A phenylalanine on one helix of the target offers its aromatic ring to the binder, amid a surface rich in acidic side chains. The target is a Phytophthora protein containing a transcription activator GCR1-like domain, and the binder is a helical minibinder of 94 residues.

Target sequence: MLSKRPKDLYELWGEYEFGLNGLKPAKEFTAAERGANKFAYTRRKVFWDVVSAFVRTGFTSDVAIDKIYAAYGRQLSVTRILTALRTDKHQGGHPSLRL

Starting binder: SSLRVSARTGRFLAEAYYRAGEEVIAAALRRKGLSKKQKKQLVAAGEKLRKRISRIYQAVTRSASGEVDLRDLLRQLRRALRDARRAARRILRQ

Backbone model:
């Protein structure tokens, strides 16, 4: 089960790592649970993958999120940032987010 | 006397304490000879820890000032980790 409207990218990351509002962490979803939330999960996975990639290279999650905000603008909603990340992924990702 | 830290620092600390507590539970679950009841209890203790840390992380992120009281934050995080450690020890002694 995924949260309905995370307020910002930090909360969206918290959903992956801890789960929000008593919900299960998205990183622990089974294939069946991912399928039950397929649309929302697929959209958010683009973001979670970008942050996770930065963390694997040694950044904190907070710094990775700040890089995403720097690329797209803090004025954009979570939904608009997810859309932009997905669009840019088709062309190798935003230049400032390539590892 | 009150030291305030940024939400960034608060989130970092919450994630660090969660990783420490998660490892305590994971190490306990790796023990040989655990009963089905002990395994279930350890999973539940891990969920309790996660929910406590999740609430702290969310509160830090939603702070109106963008800052949090460090002493209060550490008290909550240390208590969460201590309780997870105590629960794991209690369950393993069953």
């Amino acid at each position: 089960m995924l949260s309905k409207r995370p307020k910002d990218l930090y909360e969206l990351w918290g959903e992956y790592e801890f789960g929000l509002n008593g919900l299960k962490p998205a990183k622990e979803f089974t294939a069946a649970e991912r399928g039950a939330n397929k649309f929302a999960y697929t959209r958010r996975k683009v973001f979670w993958d970008v942050v996770s990639a930065f963390v694997r290279t040694g950044f904190t999650s907070d710094v990775a999120i700040d890089k995403i905000y720097a690329a797209y603008g803090r004025q954009l909603s979570v939904t608009r940032i997810l859309t932009a990340l997905r669009t840019d992924k088709h062309q190798g990702g935003h230049p400032s987010l390539r590892l | 006397s009150s030291l305030r830290v940024s939400a960034r620092t608060g989130r970092f600390l919450a994630e660090a304490y969660y990783r420490a507590g998660e490892e305590v539970i994971a190490a306990a679950l790796r023990r040989k000879g655990l009963s089905k009841k002990q395994k279930k209890q350890l999973v539940a203790a891990g969920e309790k820890l996660r929910k406590r840390i999740s609430r702290i992380y969310q509160a830090v992120t939603r702070s109106a000032s963008g800052e949090v009281d460090l002493r209060d934050l550490l008290r909550q995080l240390r208590r969460a980790l201590r309780d997870a450690r105590r629960a794991a020890r209690r369950i393993l002694r069953q």

That phenylalanine is the target's F18, and the binder faces it with its first two helices. Every structure here is a prediction, and every verdict on binding comes from scoring those models, with nothing measured. Each mutant is built from the best design so far, called the parent, and compared with it. Mutations always refer to the binder.

What does Y18→L do in the binder's first helix?

It underperforms in silico, and the tyrosine stays. Both side chains rest against the target's F18, so the contact itself survives. Leucine is smaller and not aromatic, and it probably makes a less complete partner for the ring.

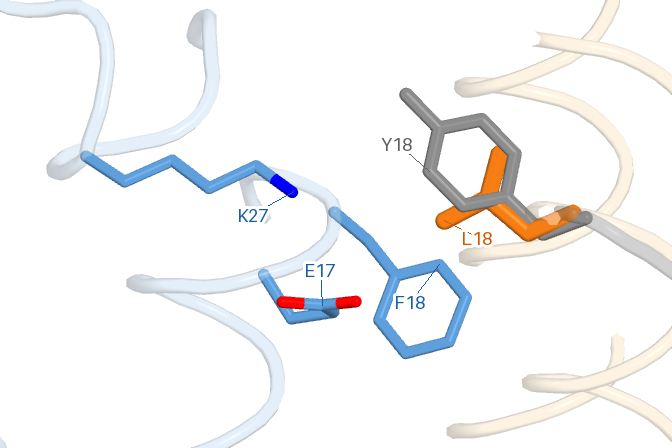
Y18→L beside the target's E17, F18 and K27, with the old side chain in gray, the new one in orange and target residues in blue. Throughout, dashed lines are the polar contacts of just the one model drawn; some don't hold up in repeat predictions, and the text doesn't count them.

How does I53→Y fare in the second helix?

This mutant is inferior by the score and is dropped. Tyrosine lies against the target's F18, as isoleucine does, so the contacts alone do not explain the loss. A compact, branched side chain may simply fit this spot better than a second ring.

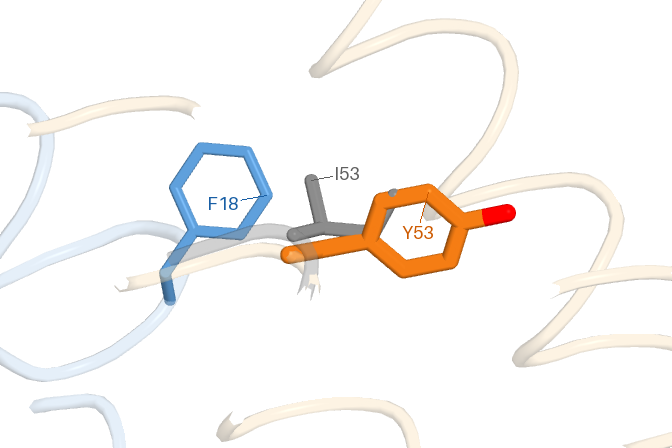
I53→Y next to the target's F18.

What about Y57→M, one turn along?

It is expected to reduce affinity sharply, so Y57 remains. The tyrosine lies across the target's Y10, G14 and F18 and hydrogen-bonds to the backbone of Y10. With methionine, the model finds no reliable binding arrangement. A flat ring suits the open surface over a glycine, and methionine likely replaces neither that shape nor the hydroxyl.

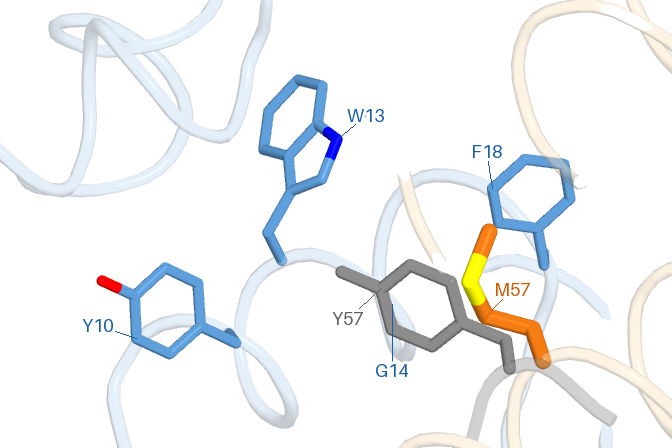
Y57→M with the target's Y10, W13, G14 and F18.

What happens with S54→N, also in the second helix?

The mutant underperforms badly in silico and is set aside. Serine nestles against the target's F18 and hydrogen-bonds to the backbone of G19, whereas the asparagine version cannot be placed with confidence. Asparagine can form hydrogen bonds too, so its extra bulk at such close range is a plausible cause.

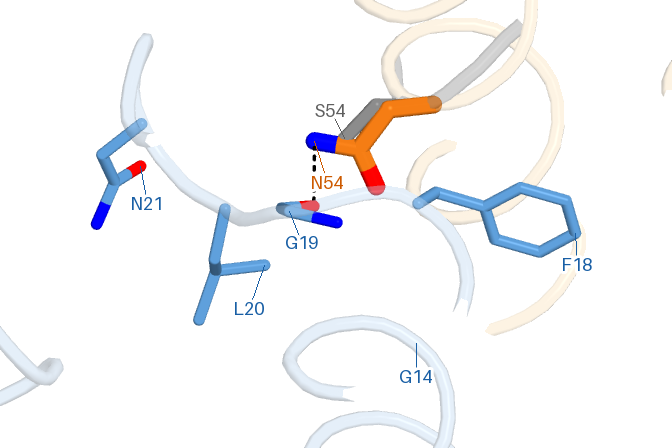
S54→N among the target's G14, F18, G19, L20 and N21.

How does T61→N, further along that helix, compare?

It outperforms the starting design in silico and becomes the parent. Threonine only grazes the target's D8, Y10 and E11, while asparagine hydrogen-bonds to D8. Elsewhere, the binder's Q58 settles against the target's L20, and the binder's E15 nears the target's similarly charged D62. The binder's E15 and I53 slip off F18, and Y57 off G14. The amide's longer reach toward an acid seems to outweigh these costs.

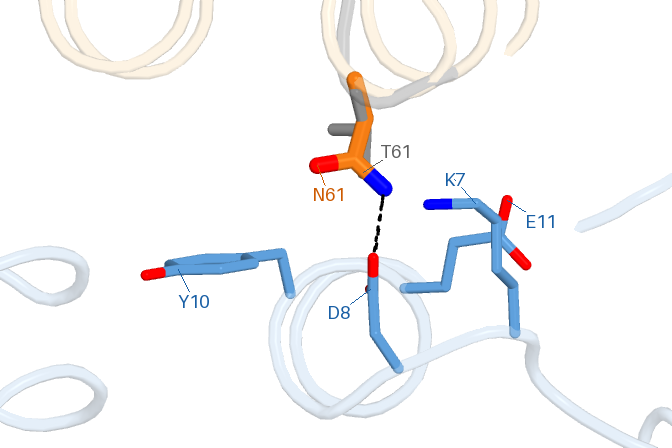
T61→N near the target's K7, D8, Y10 and E11.

What does Y57→K do to this parent?

It is far inferior by the score and is discarded. The tyrosine's packing against the target's Y10 and F18, and its backbone hydrogen bond, give way to an uncertain complex. Although the target has many acids, this patch is aromatic, and a flexible, charged chain is presumably a poor match.

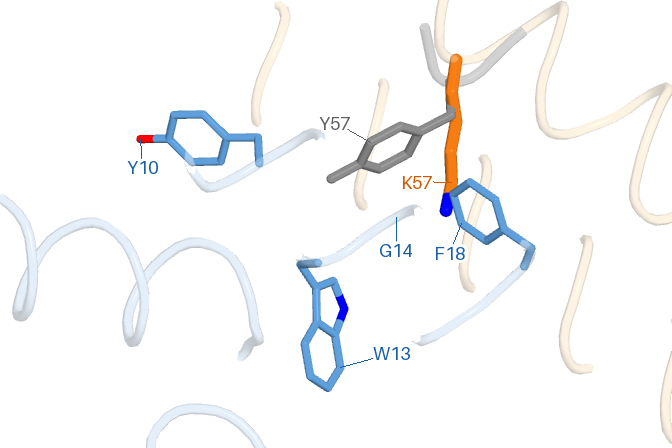
Y57→K, overlaid on the parent's pose, with the target's Y10, W13, G14 and F18.

Does R19→K in the first helix change the prediction?

Hardly: the two designs are level by the score, and R19 stays. Either side chain merely brushes the target's E17, and the positive charge is preserved. The binder's E15 and I53 regain contact with the target's F18, without any clear benefit.

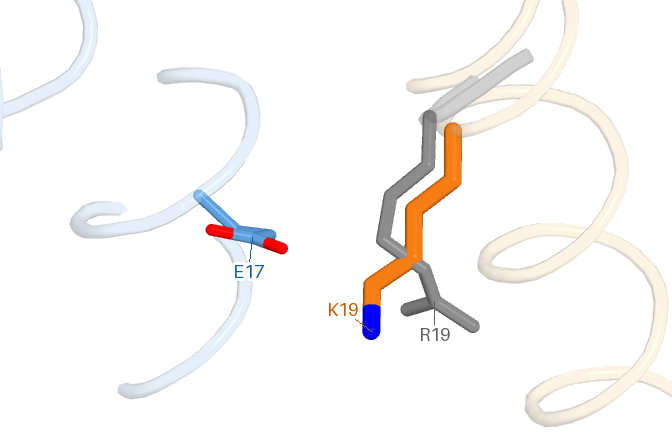
R19→K beside the target's E17.

And Y57→R?

A large reduction in affinity is predicted, and the parent is retained. Arginine has a flat end group that can stack and donate hydrogen bonds, yet no dependable complex emerges. Together with methionine and lysine, this suggests that the target's Y10 and F18 favor tyrosine's rigid ring and hydroxyl, though their separate contributions are untested.

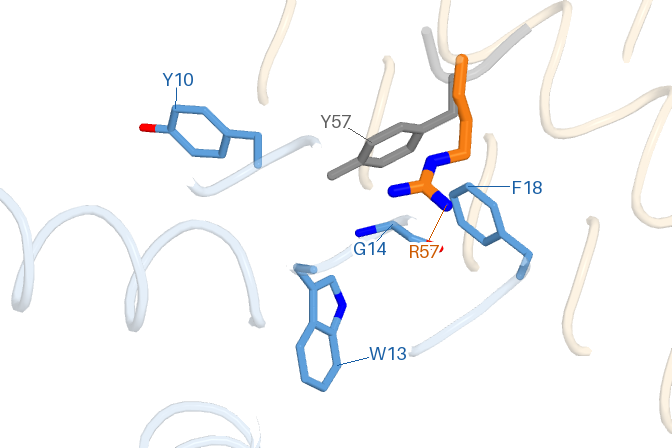
Y57→R, superimposed on the parent's pose, with the target's Y10, W13, G14 and F18.

What comes of Q58→K in the second helix?

It matches the parent in silico and is not kept. Glutamine leans on the target's L20, whereas lysine hydrogen-bonds to N21 in the same loop. The binder's N61 also picks up a hydrogen bond to the target's E11. The new polar contacts may do no more than offset the lost packing.

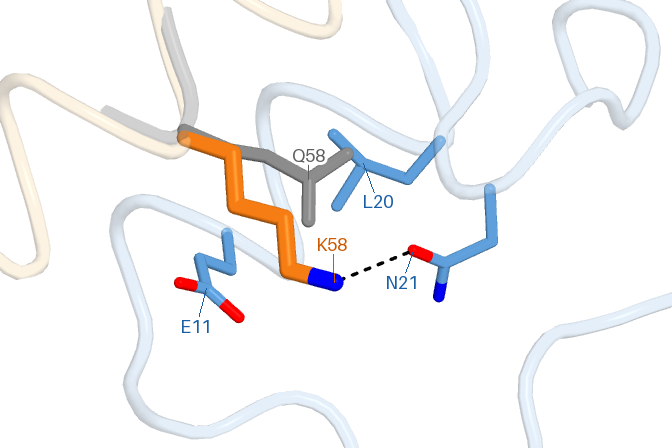
Q58→K with the target's E11, L20 and N21.

How does R8→K + S54→R perform, with a mutation in each of the first two helices?

The pair underperforms by a wide margin in silico, and neither mutation is kept. In the parent, R8 lies against the target's D62, and S54 fits against F18 and the backbone of G19. The mutant has no trustworthy binding mode. Crowding at position 54 would agree with the asparagine result, but the two mutations cannot be separated here.

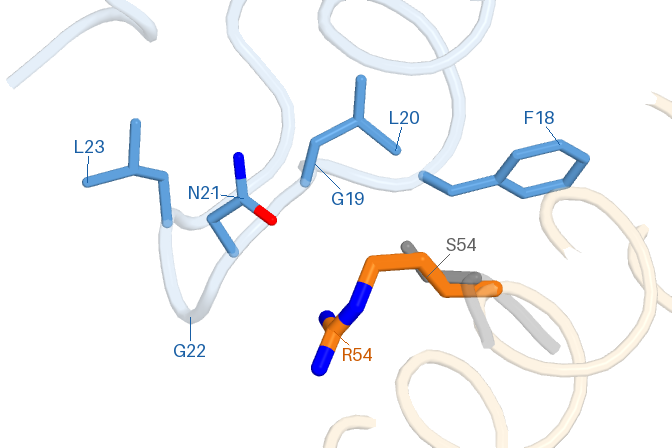
S54→R beside the target's F18, G19, L20, N21, G22 and L23.

What is the effect of R19→H?

Predicted affinity is essentially unchanged, so arginine stays. Histidine turns a glancing contact with the target's E17 into a hydrogen bond, and the binder's E15 and I53 return to F18. As with lysine, the position appears tolerant, perhaps because a polar contact at the rim competes with water.

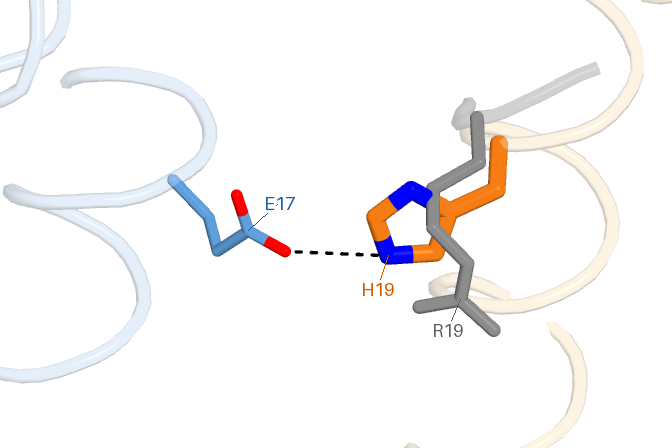
R19→H next to the target's E17.

How about E15→I in the first helix?

This mutation is expected to enhance affinity and is carried forward. The glutamate hydrogen-bonds to the target's W13 and S61, but also places a negative charge near its E17 and D62. Isoleucine gives up those bonds and packs against F18, while the binder's I53 regains F18 and Y57 regains G14. Relief from repulsion, together with a more hydrophobic surround for the ring, probably explains the gain.

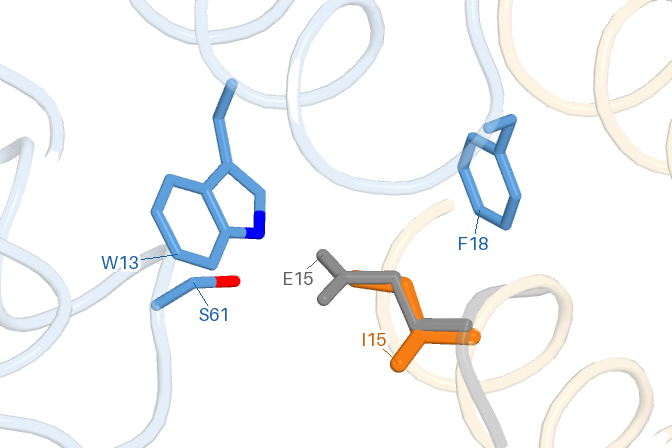
E15→I with the target's W13, F18 and S61.

Does A80→I in the third helix make a difference?

The mutant is on a par with the parent by the score, and alanine remains. Neither residue makes lasting contact with the target, so the larger side chain has no evident way to add to the interface.

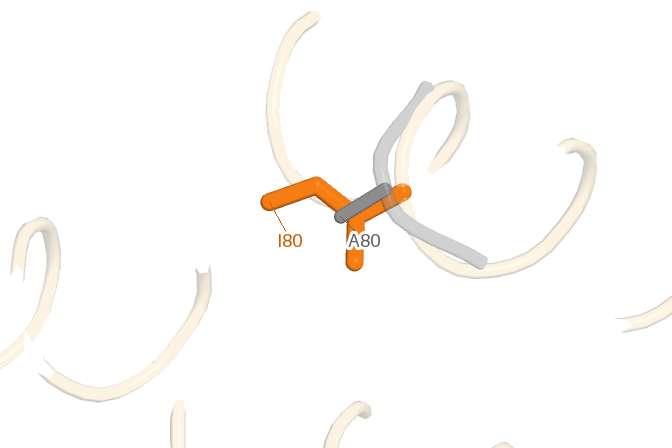
A80→I, with no target residue near enough to be drawn.

What does R62→M do in the second helix?

It is inferior by the score, so R62 is retained. Arginine forms a salt bridge with the target's E11, while neutral methionine only skims K7. The binder's I15 shifts from the target's F18 to E17, and I53 also leaves F18. The charge pair may help hold the binder in register, even some distance from the ring.

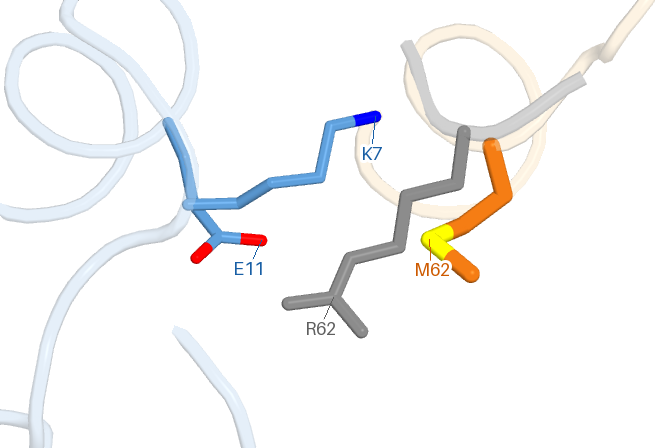
R62→M near the target's K7 and E11.

How does Q58→T turn out?

It ties with the parent in silico and is passed over. Threonine replaces glutamine's packing on the target's L20 with faint contacts to L20 and E11. The hydrogen bond from the binder's N61 to the target's E11 appears, as it does with lysine, again without a net gain.

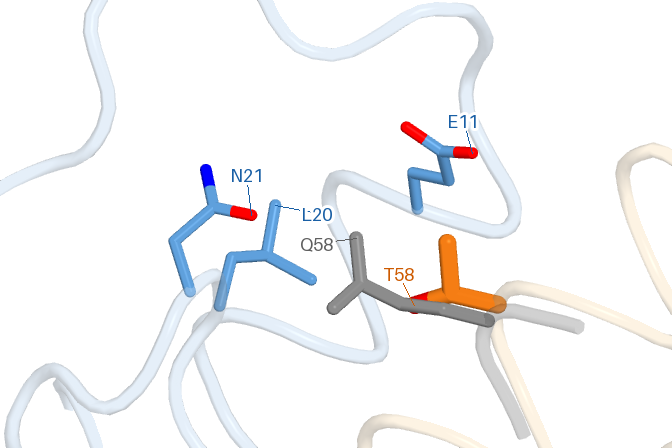
Q58→T with the target's E11, L20 and N21.

What about R8→H + L49→M, in the first and second helices?

Together they outperform the parent in silico, and both are carried forward. By this point R8 only rests against the target's D62, its initial salt bridge to D66 having lapsed. Histidine keeps that packing, adds a hydrogen bond to D62 and touches Y10. Position 49 has no consistent target contact as either leucine or methionine. The binder's Y18 and E22 also approach the target's E17, the latter bringing like charges together. Histidine offers the more visible explanation, but neither mutation is tested alone.

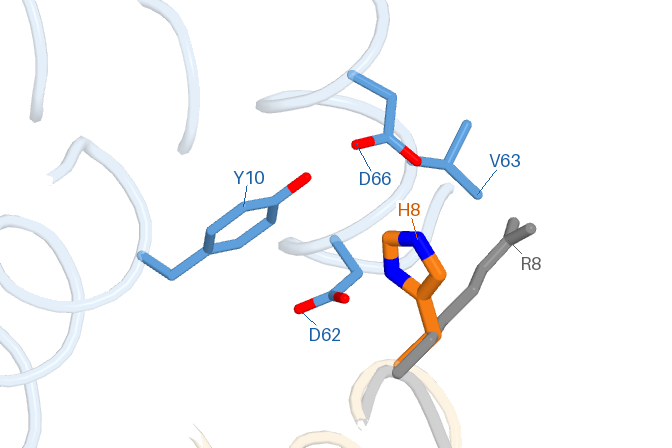
R8→H with the target's Y10, D62, V63 and D66.

What follows from Q58→V?

The mutant is superior by the score and becomes the parent. Valine has only light contact with the target's E11 and L20, where glutamine packs on L20. The binder's N61 gains a hydrogen bond to E11, and its R62 settles against the target's K7. Lysine and threonine bring the same N61 bond to earlier parents without improving them, so the contacts explain this gain only in part.

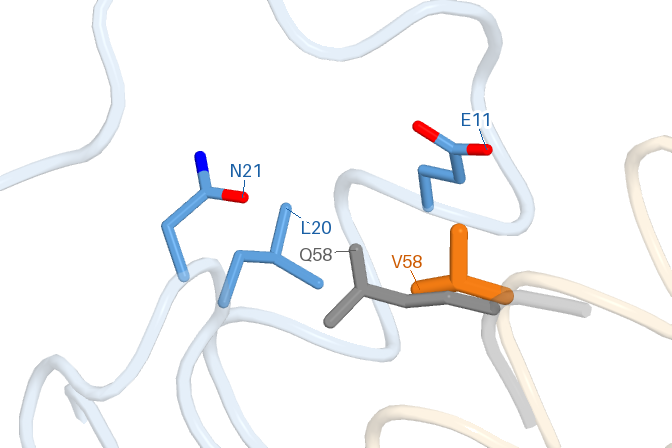
Q58→V beside the target's E11, L20 and N21.

How does R11→K + V58→F fare, again spanning both helices?

It is expected to reduce affinity greatly, and the parent stands. The binder's R11 packs against the target's Y10 and D62 and forms a salt bridge with D62, while V58 sits lightly by E11 and L20. The mutant yields no convincing complex. Lysine may lack arginine's broad contact surface, or phenylalanine may be too bulky, and either or both could be responsible.

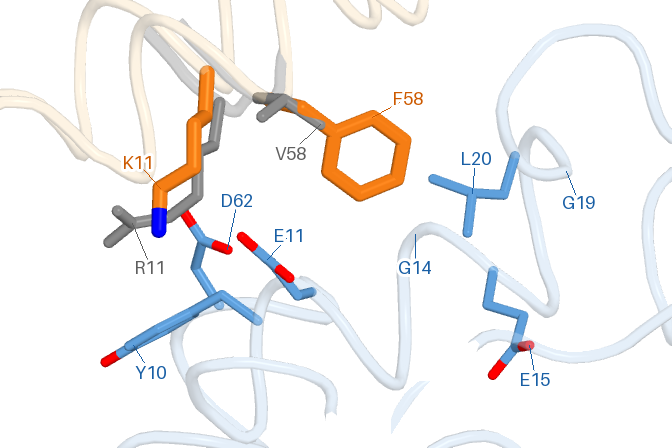
R11→K + V58→F with the target's Y10, E11, G14, E15, G19, L20 and D62.

The best design overall carries R8→H + E15→I + L49→M + Q58→V + T61→N. It far outperforms the starting binder in silico, and its interface is predicted with confidence.

Final binder: SSLRVSAHTGRFLAIAYYRAGEEVIAAALRRKGLSKKQKKQLVAAGEKMRKRISRIYVAVNRSASGEVDLRDLLRQLRRALRDARRAARRILRQ

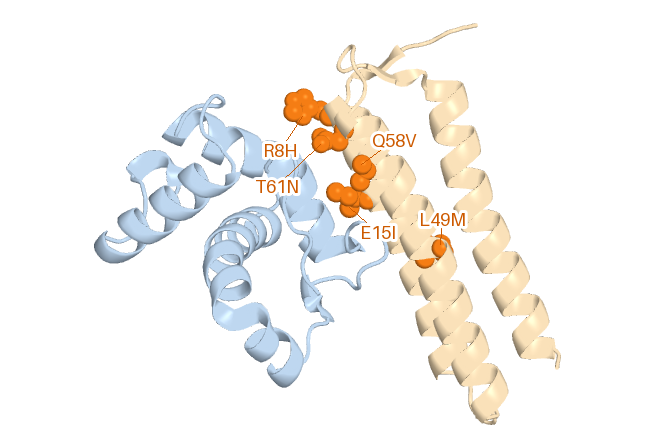
The final complex, with the target in pale blue, the binder in pale orange and the side chains that differ from the start as orange spheres.

So what does this target want from a binder?

The predictions favor a close, largely hydrophobic cradle for the target's F18, built from the binder's I15, Y18, I53, S54 and Y57. Tyrosine is strongly preferred at 57, where it spans the target's Y10, G14 and F18 and bonds to the backbone. Position 54 appears to need something small, like serine, to approach the target's G19. The binder's R50 also covers F18 and bonds to the target's backbone, and its F12 rests on the target's T60, but neither is varied.

Around this core, the models favor positive or hydrogen-bonding partners for the target's acids: the binder's R11 and H8 at D62, N61 at D8 and E11, and R62 at E11. Histidine's benefit is seen only alongside M49. Valine does best of the residues tried at binder position 58, while the substitutions at 19 and 80 matter little.

The predictions argue against an acid at binder position 15, a flexible chain at 57, a larger residue at 54, leucine at 18, tyrosine at 53 and loss of the positive charge at 62.